# Binding the F89 strand and its neighboring helices: a nanobody design walk-through

The most distinctive feature of this site is a phenylalanine in a strand of the target, which offers a binder both an aromatic ring and a stretch of backbone to pair with. The target is 6-carboxy-5,6,7,8-tetrahydropterin synthase from a Deltaproteobacteria bacterium, and the binder is a nanobody. Every structure and every verdict on binding below was computed; nothing was measured in a laboratory.

Target sequence: MFRVTQELRLCYGHRLLGHPGKCARLHGHNARVFLVLRAASVDAKGMVIDFDVLEQRARRYLDEALDHRMLLQQGDPACAALAGIGETFVALEVPPTAENLAKLIFEQLLRAGLPLAEVRLEEQPGSTASYGSP

Starting nanobody sequence: QVQLQESGGGLVQPGGSLTLSCAASGYTAGIALMGWFRQAPGKENEGVAAISITFGRTTYADSVKGRFTISRDNAKDTVYLRMNSLKPEDTAIYYCASKLLLTVPTNEYDYWGQGTQVTVSS

Predicted structure:
């Protein structure tokens, strides 16, 4: 099996409501997103995917939906505060954990036409959450 | 730009069943939520059911709980509304709608289909 991996940067803010530690405060990450594809064969040009196509489609989604955004759970009091000053944000029905964000990115990039095997999200060095097909 | 196409409407007897489909096409990345609304003649548009595309959480109007089931097939960019135990009061044009992940202060849905007629009568 061939495997290719593309790294992208993602900047976002969030918090985890009810967390007993500092993650309950609004904070941000300069995160790394790893996009993994697997294939049994390569195309006529010897590629699993053109890395420029992979990067362009993934960057478009990340920039439009997540990059430089505040990612909050629905019902977080911060949502009403941001709306009150006219700010946009992302509201998820689940906690905006690295695990749920990895799943979100994976499934939305599939809809963007990227046949990913996995997304890995590293919020800080050494801490990675992954989601993908077996 | 997202396009939504409903299908599966028709005429059915009271107590019958129908399944509506809504296929999304175009640039569908970034859709967070898809749902169904309906409008009967002379009435305001009302929400029927919605489903989170990534996380699967569902919501239903009280008038349809236990009778209608919303589901999704993400590989096909399609959501379904299975409607059982249909009543004359369910007669309406049913619209599919989608909401993007990025939230603005309003709760408006971003894209709408053209609608499919459901008629429940003897």
């Amino acid at each position: 099996m061939f495997r290719v991996t593309q790294e992208l940067r993602l900047c976002y803010g969030h918090r985890l409501l009810g967390h007993p530690g500092k993650c309950a405060r609004l904070h941000g990450h300069n995160a790394r997103v790893f996009l993994v594809l697997r294939a049994a064969s390569v195309d006529a040009k010897g590629m699993v995917i053109d890395f420029d196509v992979l990067e362009q489609r993934a960057r478009r989604y990340l920039d439009e939906a997540l990059d430089h955004r505040m990612l909050l759970q629905q019902g977080d009091p911060a949502c009403a505060a941001l709306a009150g000053i006219g700010e946009t944000f992302v509201a998820l029905e689940v906690p905006p954990t690295a695990e749920n964000l990895a799943k979100l990115i994976f499934e939305q990039l599939l809809r963007a036409g990227l046949p990913l095997a996995e997304v890995r999200l590293e919020e800080q060095p050494g801490s990675t959450a992954s989601y993908g097909s077996p | 730009q997202v396009q939504l196409q409903e299908s599966g409407g028709g005429l059915v007897q009271p107590g019958g069943s129908l399944t509506l489909s809504c296929a999304a096409s175009g640039y569908t990345a970034g859709i967070a939520l898809m749902g169904w609304f309906r409008q009967a003649p002379g009435k305001e548009n009302e929400g029927v059911a919605a489903i989170s595309i990534t996380f699967g959480r569902t919501t239903y109007a009280d008038s349809v709980k236990g009778r209608f089931t919303i589901s999704r097939d993400n590989a096909k960019d399609t959501v379904y509304l299975r409607m059982n135990s249909l009543k004359p009061e369910d007669t309406a044009i049913y619209y599919c709608a989608s909401k993007l992940l990025l939230t603005v202060p309003t709760n408006e849905y971003d894209y709408w289909g053209q609608g499919t007629q459901v008629t429940v009568s003897s």

Residues are numbered sequentially along each chain, not by an antibody scheme. The phenylalanine is target F89. It lies in the strand F89 to L92, which leads into a loop holding E93 and V94. Helices beside it supply R60, Y61, E64 and A65 on one side, and N100, K103, L104, Q108 and R111 on the other.

In the starting design, CDR1 met the helix residues Q108, R111 and A112, with Y27 against R60. CDR2 placed F55 among target E93, V94, N100, K103 and L104. CDR3 ran along F89. Each mutant below was built from the working design, meaning the best one so far.

## 1. A32N and T54V

A32, in CDR1, made only marginal contact with target Q108. T54, in CDR2, lay against the target helix at K103 and L104. The pair was favored by the calculation, and both substitutions entered the working design. V54 now covered K103, L104, E107 and Q108, while N32 merely grazed E93. The likely reason is that valine, being more hydrophobic than threonine, suited the surface around L104, though the two substitutions were not separated.

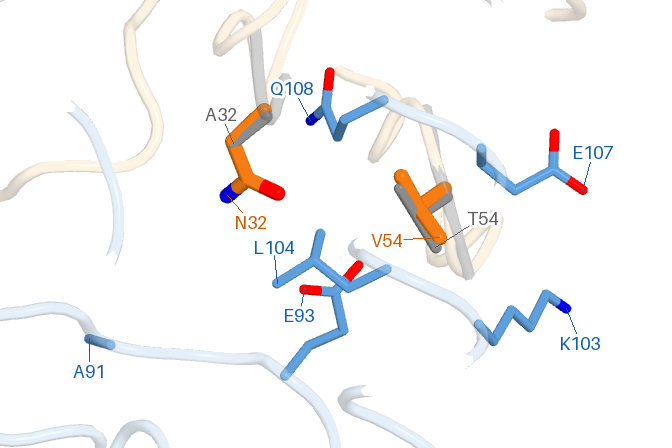
Close-up of T54V and A32N, with the old side chains in gray, the new ones in orange and target residues, including K103, L104, E107 and Q108, in blue. Each close-up shows one of several predicted models, with close polar atoms joined by dashes; the text counts only contacts that most of the models share.

## 2. I31V, T103I, V104Y and N107D

I31, in CDR1, gave a backbone hydrogen bond to target Q108. In CDR3, T103 touched F89 slightly, V104 touched T88 slightly, and N107 had no steady contact. Predicted affinity was higher for this mutant, and all four substitutions were kept. V31 retained the bond to Q108, I103 settled on R69 and T88, and Y104 pressed on F89 and A91 while pairing backbone to backbone with F89. D107 still touched nothing. An aromatic ring beside F89 probably helped, but the four effects cannot be told apart.

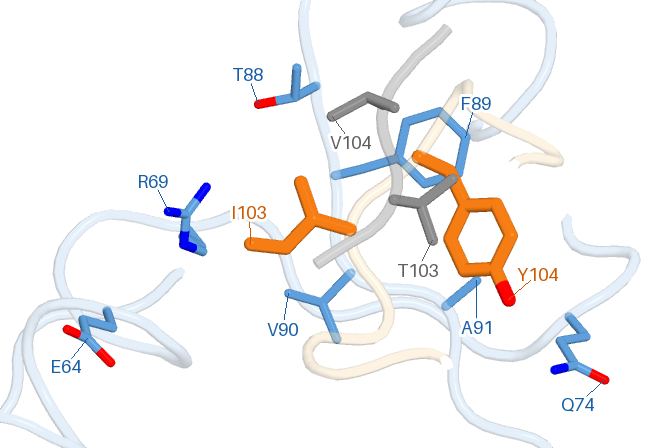
Close-up of V104Y and T103I, with target residues including R69, T88, F89 and A91.

## 3. A29Y and T106S

A29, in CDR1, rested on target A112. T106, in CDR3, had no steady contact. The combination was predicted to stabilize the complex, and both changes were carried forward. Y29 lay against Y61 and E64 and formed a hydrogen bond to E64, whereas S106 remained without a contact. The gain plausibly came from Y29, whose ring and hydroxyl offered far more than alanine's methyl group.

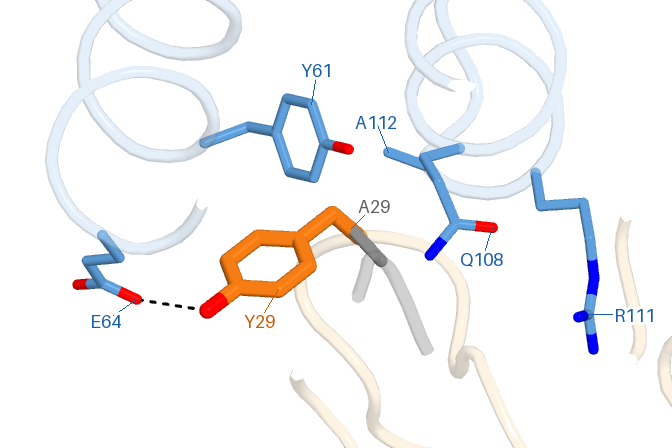
Close-up of A29Y, with target residues Y61, E64, Q108, R111 and A112.

## 4. T28V, I53E, F55V and L102E

T28, in CDR1, sat on target R60. In CDR2, I53 leaned on R111 and F55 filled the area between E93, V94, N100, K103 and L104. L102, in CDR3, paired its backbone with that of A91. The predicted effect was strongly negative, so the working design stayed as it was. The model gave no placement reliable enough to read new contacts from. One plausible cause is that valine was too small to replace the ring of F55, but any of the four could have contributed.

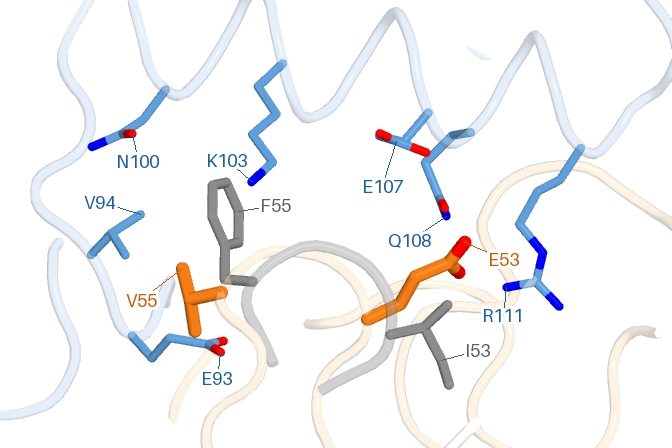
Close-up of F55V and I53E, with the mutant laid onto the earlier pose, near target residues including E93, V94, K103 and R111.

## 5. Y29P and Y104V

Y29, in CDR1, touched target Y61 and hydrogen-bonded to E64. Y104, in CDR3, covered F89 and A91 and shared a backbone pairing with F89. This pair was predicted to be severely damaging and was not retained. P29 moved onto R111 and A112, V104 only brushed T88, and G30 lost its backbone bonds with Q108. Two aromatic side chains had gone at once, which may explain the drop, though not which loss mattered more.

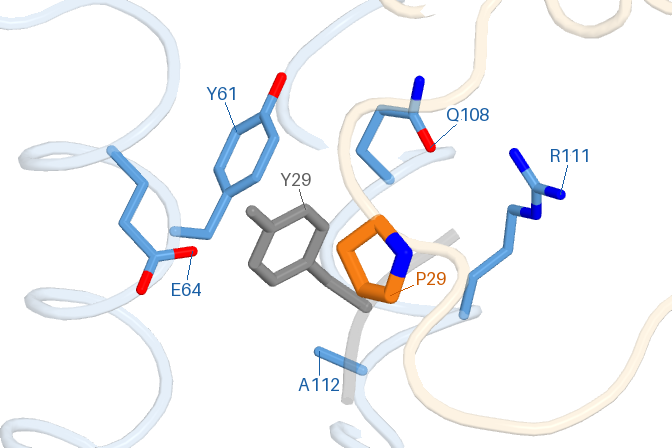
Close-up of Y29P, with target residues Y61, E64, Q108, R111 and A112.

## 6. N32A and S52Y

N32, in CDR1, made slight contact with target L104 and Q108. S52, in CDR2, hydrogen-bonded to E93. Together the substitutions were predicted to be advantageous, and the working design took up both, returning position 32 to alanine. Y52 lay against Q74 and E93 and hydrogen-bonded to Q74; A32 touched Q108 only lightly. Tyrosine's greater reach is the likeliest source of the gain, since position 32 had little contact either way.

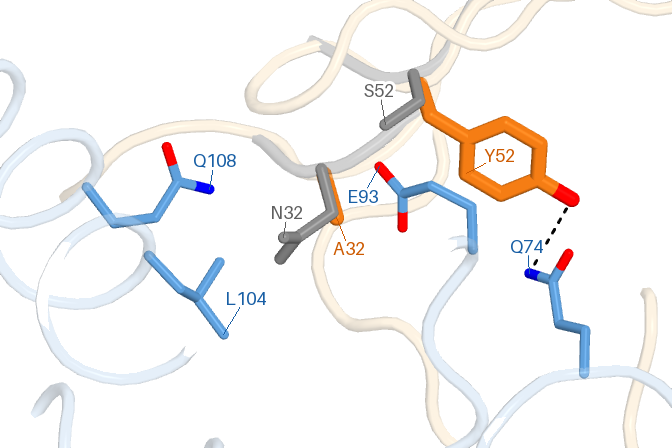
Close-up of S52Y and N32A, with target residues Q74, E93, L104 and Q108.

## 7. Y29N, L102M, I103L and P105L

Y29 held its contacts with target Y61 and E64. In CDR3, L102 paired with the A91 backbone and rested on L92, I103 covered R69, and P105 sat against A83 and T88. The calculation heavily disfavored this mutant, and none of its changes were kept. With no dependable pose, the new contacts are unknown. Asparagine lacks the ring that Y29 laid on Y61, a possible factor, but the three CDR3 changes cannot be excluded.

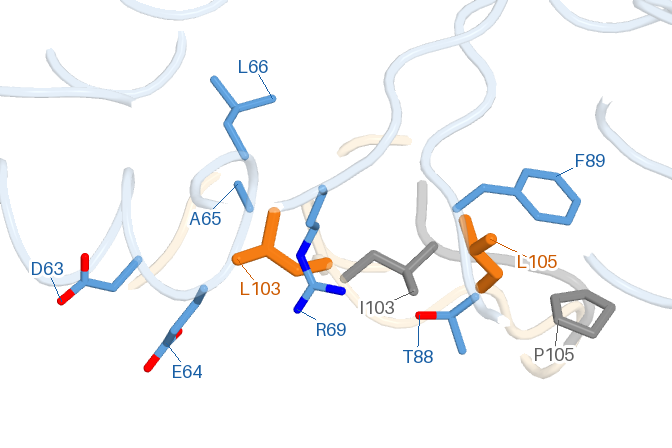
Close-up of I103L and P105L, with the mutant laid onto the earlier pose, near target residues including R69, T88 and F89.

## 8. V31K, Y52E, F55N and P105L

V31 gave its backbone hydrogen bond to target Q108, and Y52 reached Q74 and E93. F55 occupied its place among E93, V94, N100, K103 and L104, while P105 met A83 and T88. Predicted affinity was far lower, and the working design did not change. No trustworthy arrangement emerged from which to list new contacts. Glutamate at position 52 would have put a second negative charge near target E93, one possible cause among four substitutions.

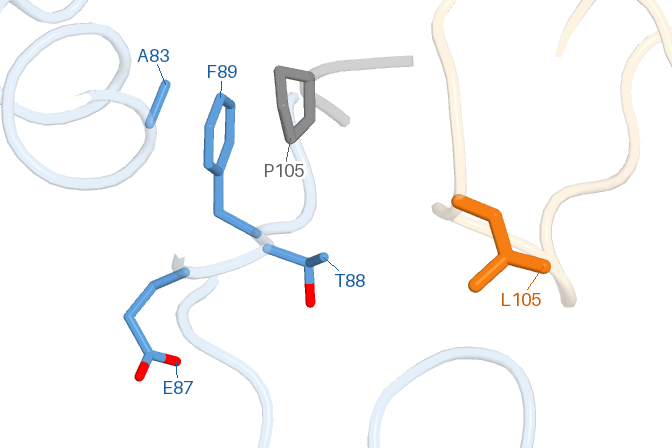
Close-up of P105L, with the mutant laid onto the earlier pose, near target residues A83, E87, T88 and F89.

## 9. G30S and V31Q

G30 and V31 are neighbors in CDR1, and both used their backbones to hydrogen-bond with target Q108. Changing them together was predicted to destabilize the complex greatly, and neither substitution was adopted. The binder shifted in the model, S30 and Q31 had no lasting contact with the target, and L102 came away from L92. Both new side chains were bulkier or more polar than the old, which may have disturbed the fit of this stretch against the helix.

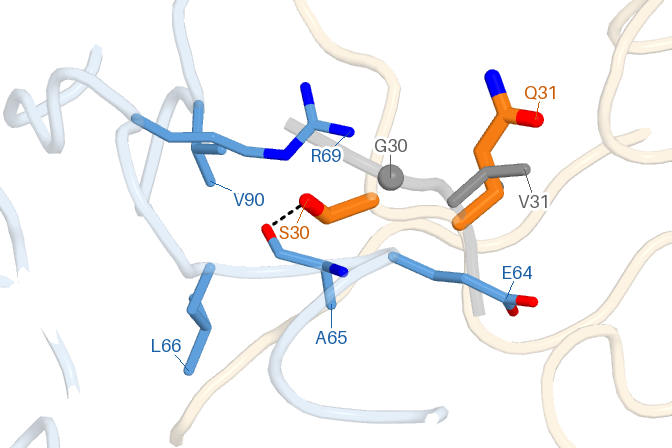
Close-up of G30S and V31Q, with the old binder laid onto the new pose, near target residues including E64, A65, R69 and V90.

## 10. Y29F, V31I, A32P and Y52S

In CDR1, Y29 contacted target Y61 and E64, V31 bonded to Q108 through its backbone, and A32 barely met Q108. Y52, in CDR2, joined Q74 and E93. The predicted effect was negative, clearly but not drastically, and the working design was left alone. F29 lay on R60 and Y61, I31 only skimmed Q108, P32 rested on Q108, and S52 returned to a hydrogen bond with E93. Phenylalanine has no hydroxyl, so the bond to E64 was lost; that may be part of the cost.

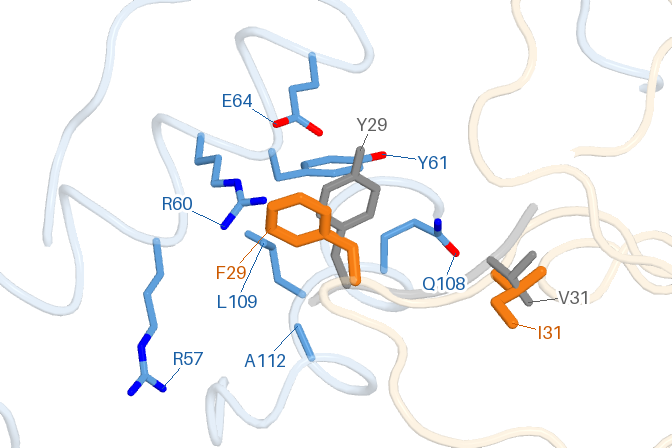
Close-up of Y29F and V31I, with target residues including R60, Y61, E64 and Q108.

## 11. L101D and L102V

Both residues sit in CDR3. L101 covered target E64 and A65; L102 paired with the backbone of A91 and touched L92. This mutant was predicted to be highly damaging, and both leucines stayed. The predicted complex was too uncertain to assign new contacts. Aspartate at 101 would have brought a negative charge toward E64 in place of a hydrophobic side chain, a plausible explanation that leaves the share of L102V open.

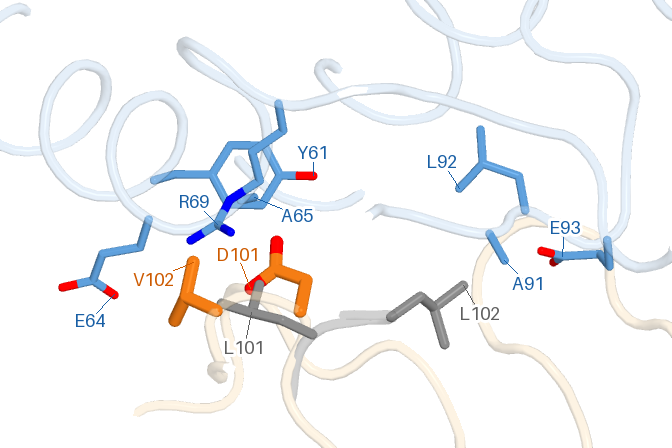
Close-up of L101D and L102V, with the mutant laid onto the earlier pose, near target residues including E64, A65, A91 and L92.

## 12. T28D and F55E

T28 rested on target R60 from CDR1. F55, from CDR2, lay among E93, V94, N100, K103 and L104. The calculation strongly disfavored the pair, which was dropped. Neither D28 nor E55 held a steady contact, and L102 lost L92 as well. A charged glutamate was probably a poor substitute for an aromatic ring beside V94 and L104, although T28D changed at the same time.

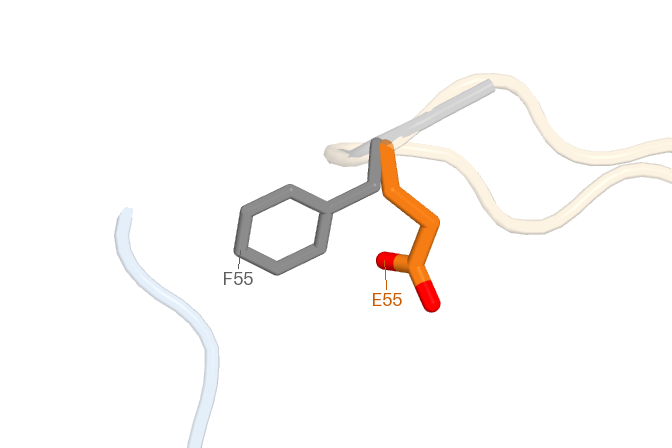
Close-up of F55E, with the old binder laid onto the new pose and no target residue near enough to be drawn.

## 13. G30R, Y52I, I103Y and P105R

G30 shared backbone hydrogen bonds with target Q108, and Y52 connected with Q74 and E93. In CDR3, I103 covered R69 and P105 lay on A83 and T88. Predicted affinity fell sharply, and the working design kept its original residues. The new contacts could not be read with any confidence. Arginine at 30 would have placed a long, charged side chain where glycine had none, so crowding is one possibility; the bundle does not isolate it.

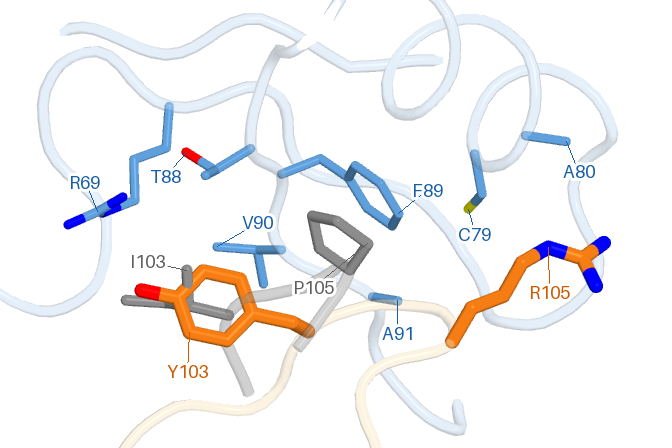
Close-up of I103Y and P105R, with the mutant laid onto the earlier pose, near target residues including R69, T88, F89 and A91.

## 14. Y52G and R57S

Both positions are in CDR2. Y52 touched target Q74 and E93, with a hydrogen bond to Q74. R57 lay on E93, its side chain hydrogen-bonded to the E93 backbone. The substitutions were predicted to be tolerated, with essentially no change in affinity, and the working design was kept. G52 hardly met E93, but S57 hydrogen-bonded to E93 through both backbone and side chain, and G56 added a backbone bond there. These contacts may have offset the loss of tyrosine and arginine.

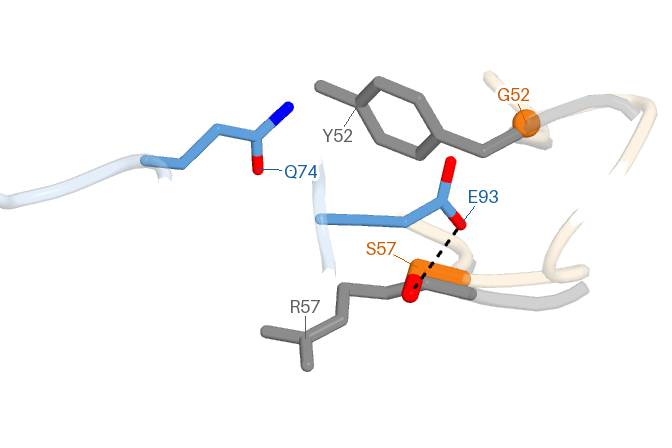
Close-up of R57S and Y52G, with target residues Q74 and E93.

## 15. A32N, R57K, I103A and Y104I

A32 scarcely touched target Q108, and R57 engaged E93. In CDR3, I103 lay on R69, while Y104 covered F89 and A91 and paired with the F89 backbone. The combination was predicted to destabilize the complex severely, so nothing was carried over. N32 gained a hydrogen bond to E93, and K57 kept the contacts of R57. The backbone pairing with F89 passed to A103, and I104 moved to T88. Losing the Y104 ring from F89 is a likely contributor, because that backbone link survived in another form.

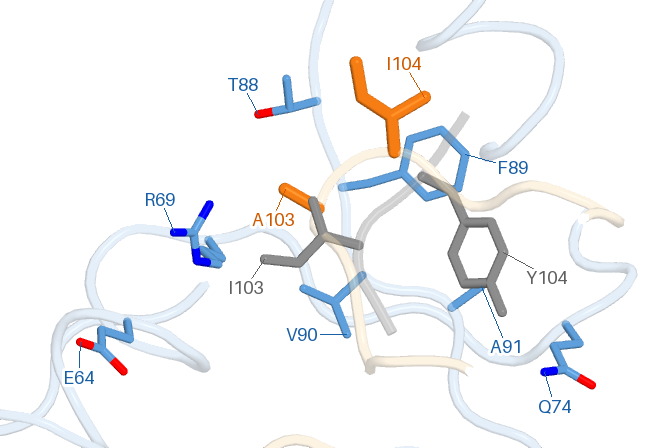
Close-up of I103A and Y104I, with target residues including R69, T88, F89 and A91.

## 16. Y29K and F55L

Y29 met target Y61 and E64, and F55 occupied the surface formed by E93, V94, N100, K103 and L104. The predicted effect was strongly negative, and both aromatic residues remained in the working design. No new contacts can be stated, since the pose was unreliable. The shared feature of the two substitutions was the loss of an aromatic ring, a reasonable but unproven cause.

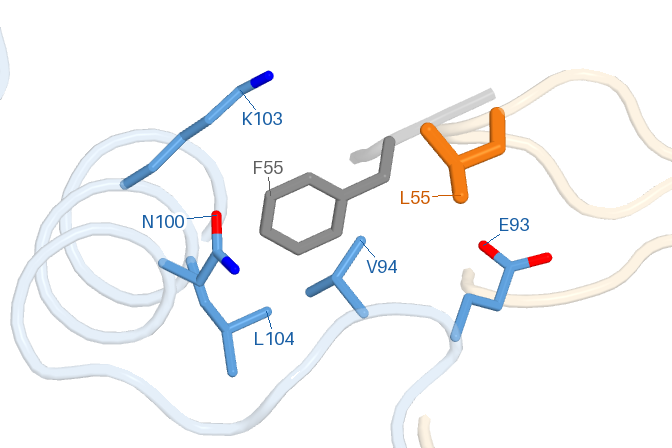
Close-up of F55L, with target residues E93, V94, N100, K103 and L104.

## 17. F55E and Y104W

F55 was again the residue lying between target E93 and L104, and Y104 was the one against F89 and A91. This mutant was predicted to be very damaging, leaving the working design unchanged. The model did not settle on a credible interface. Glutamate's charge was probably unsuited to the place of F55. Tryptophan kept an aromatic group at 104 but is larger than tyrosine, and its own effect cannot be judged here.

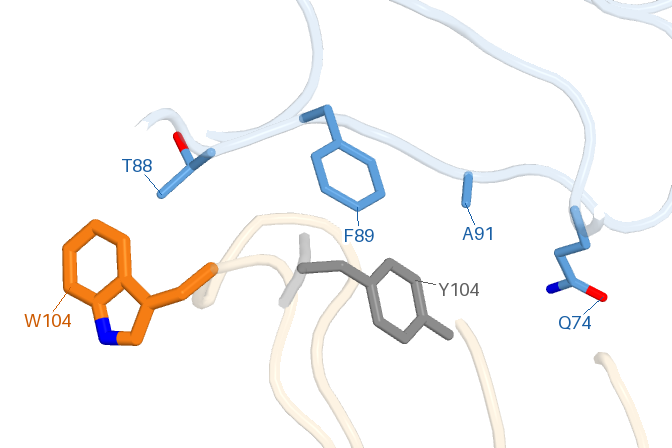
Close-up of Y104W, with the mutant laid onto the earlier pose, near target residues Q74, T88, F89 and A91.

## 18. T28L and F55L

T28 covered target R60, and F55 touched E93, V94, N100, K103 and L104. Predicted affinity was much lower, and neither leucine was accepted. L55 still lay on E93, V94 and K103 but no longer on N100 or L104. L28 only grazed R60 and A112, V31 lost its bond to Q108, and L102 left L92. Leucine is smaller than phenylalanine and has no ring, which probably accounts for the thinner coverage around position 55.

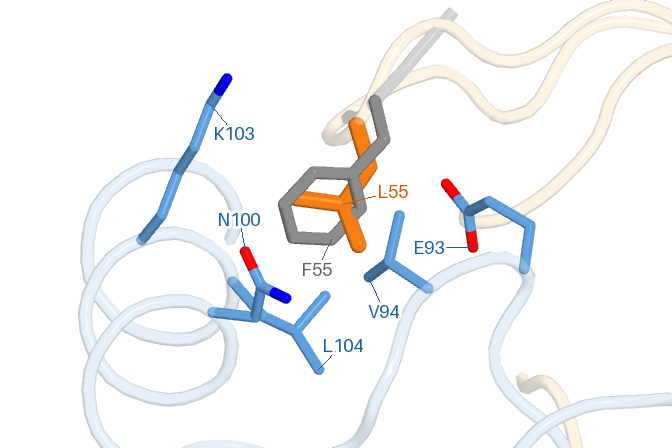
Close-up of F55L, with target residues E93, V94, N100, K103 and L104.

## The best design and what this target wants

The best design was the mutant from trial 6. Relative to the start it carried A29Y, I31V, S52Y, T54V, T103I, V104Y, T106S and N107D, and its predicted affinity was far higher.

Final nanobody sequence: QVQLQESGGGLVQPGGSLTLSCAASGYTYGVALMGWFRQAPGKENEGVAAIYIVFGRTTYADSVKGRFTISRDNAKDTVYLRMNSLKPEDTAIYYCASKLLLIYPSDEYDYWGQGTQVTVSS

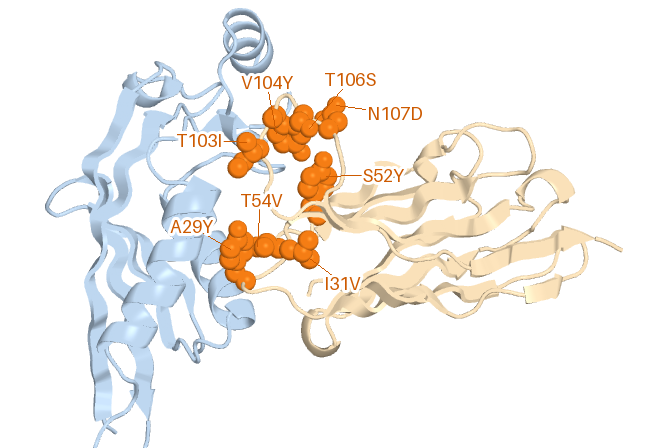
The whole final complex, with the target in pale blue, the binder in pale orange and the side chains that differ from the start as orange spheres.

The predictions favor an aromatic anchor at binder position 55, against target E93, V94, N100, K103 and L104. Valine, asparagine, glutamate and leucine all appeared there in heavily disfavored mutants. Each had a companion change, but the companions varied, so the case for phenylalanine is strong without being isolated.

Tyrosine is the favored choice at 29, where it can meet Y61 and hydrogen-bond to E64, and at 104, where it lies on F89 and A91. Proline, asparagine, phenylalanine and lysine at 29, and valine, isoleucine and tryptophan at 104, all came in mutants that fared worse. Between these tyrosines, G30 and V31 are best left compact, with their backbones free to bond with Q108.

In CDR3, hydrophobic residues at 101, 102 and 103 and proline at 105 suit the surface from E64 and R69 to T88 and L92. Their replacements always came in combinations, so the individual costs are unknown. Acidic residues look risky near E64 and E93. Valine at 54 fits the helix around L104.

Some positions are more forgiving. Position 32 carried alanine or asparagine in improved designs. Y52 accompanied a gain, yet glycine there was tolerated when serine replaced R57, so contact with E93 can apparently be made in more than one way. The predictions therefore favor protecting the aromatic anchors and the CDR1 backbone first, and exploring positions 32, 52 and 57 with more freedom.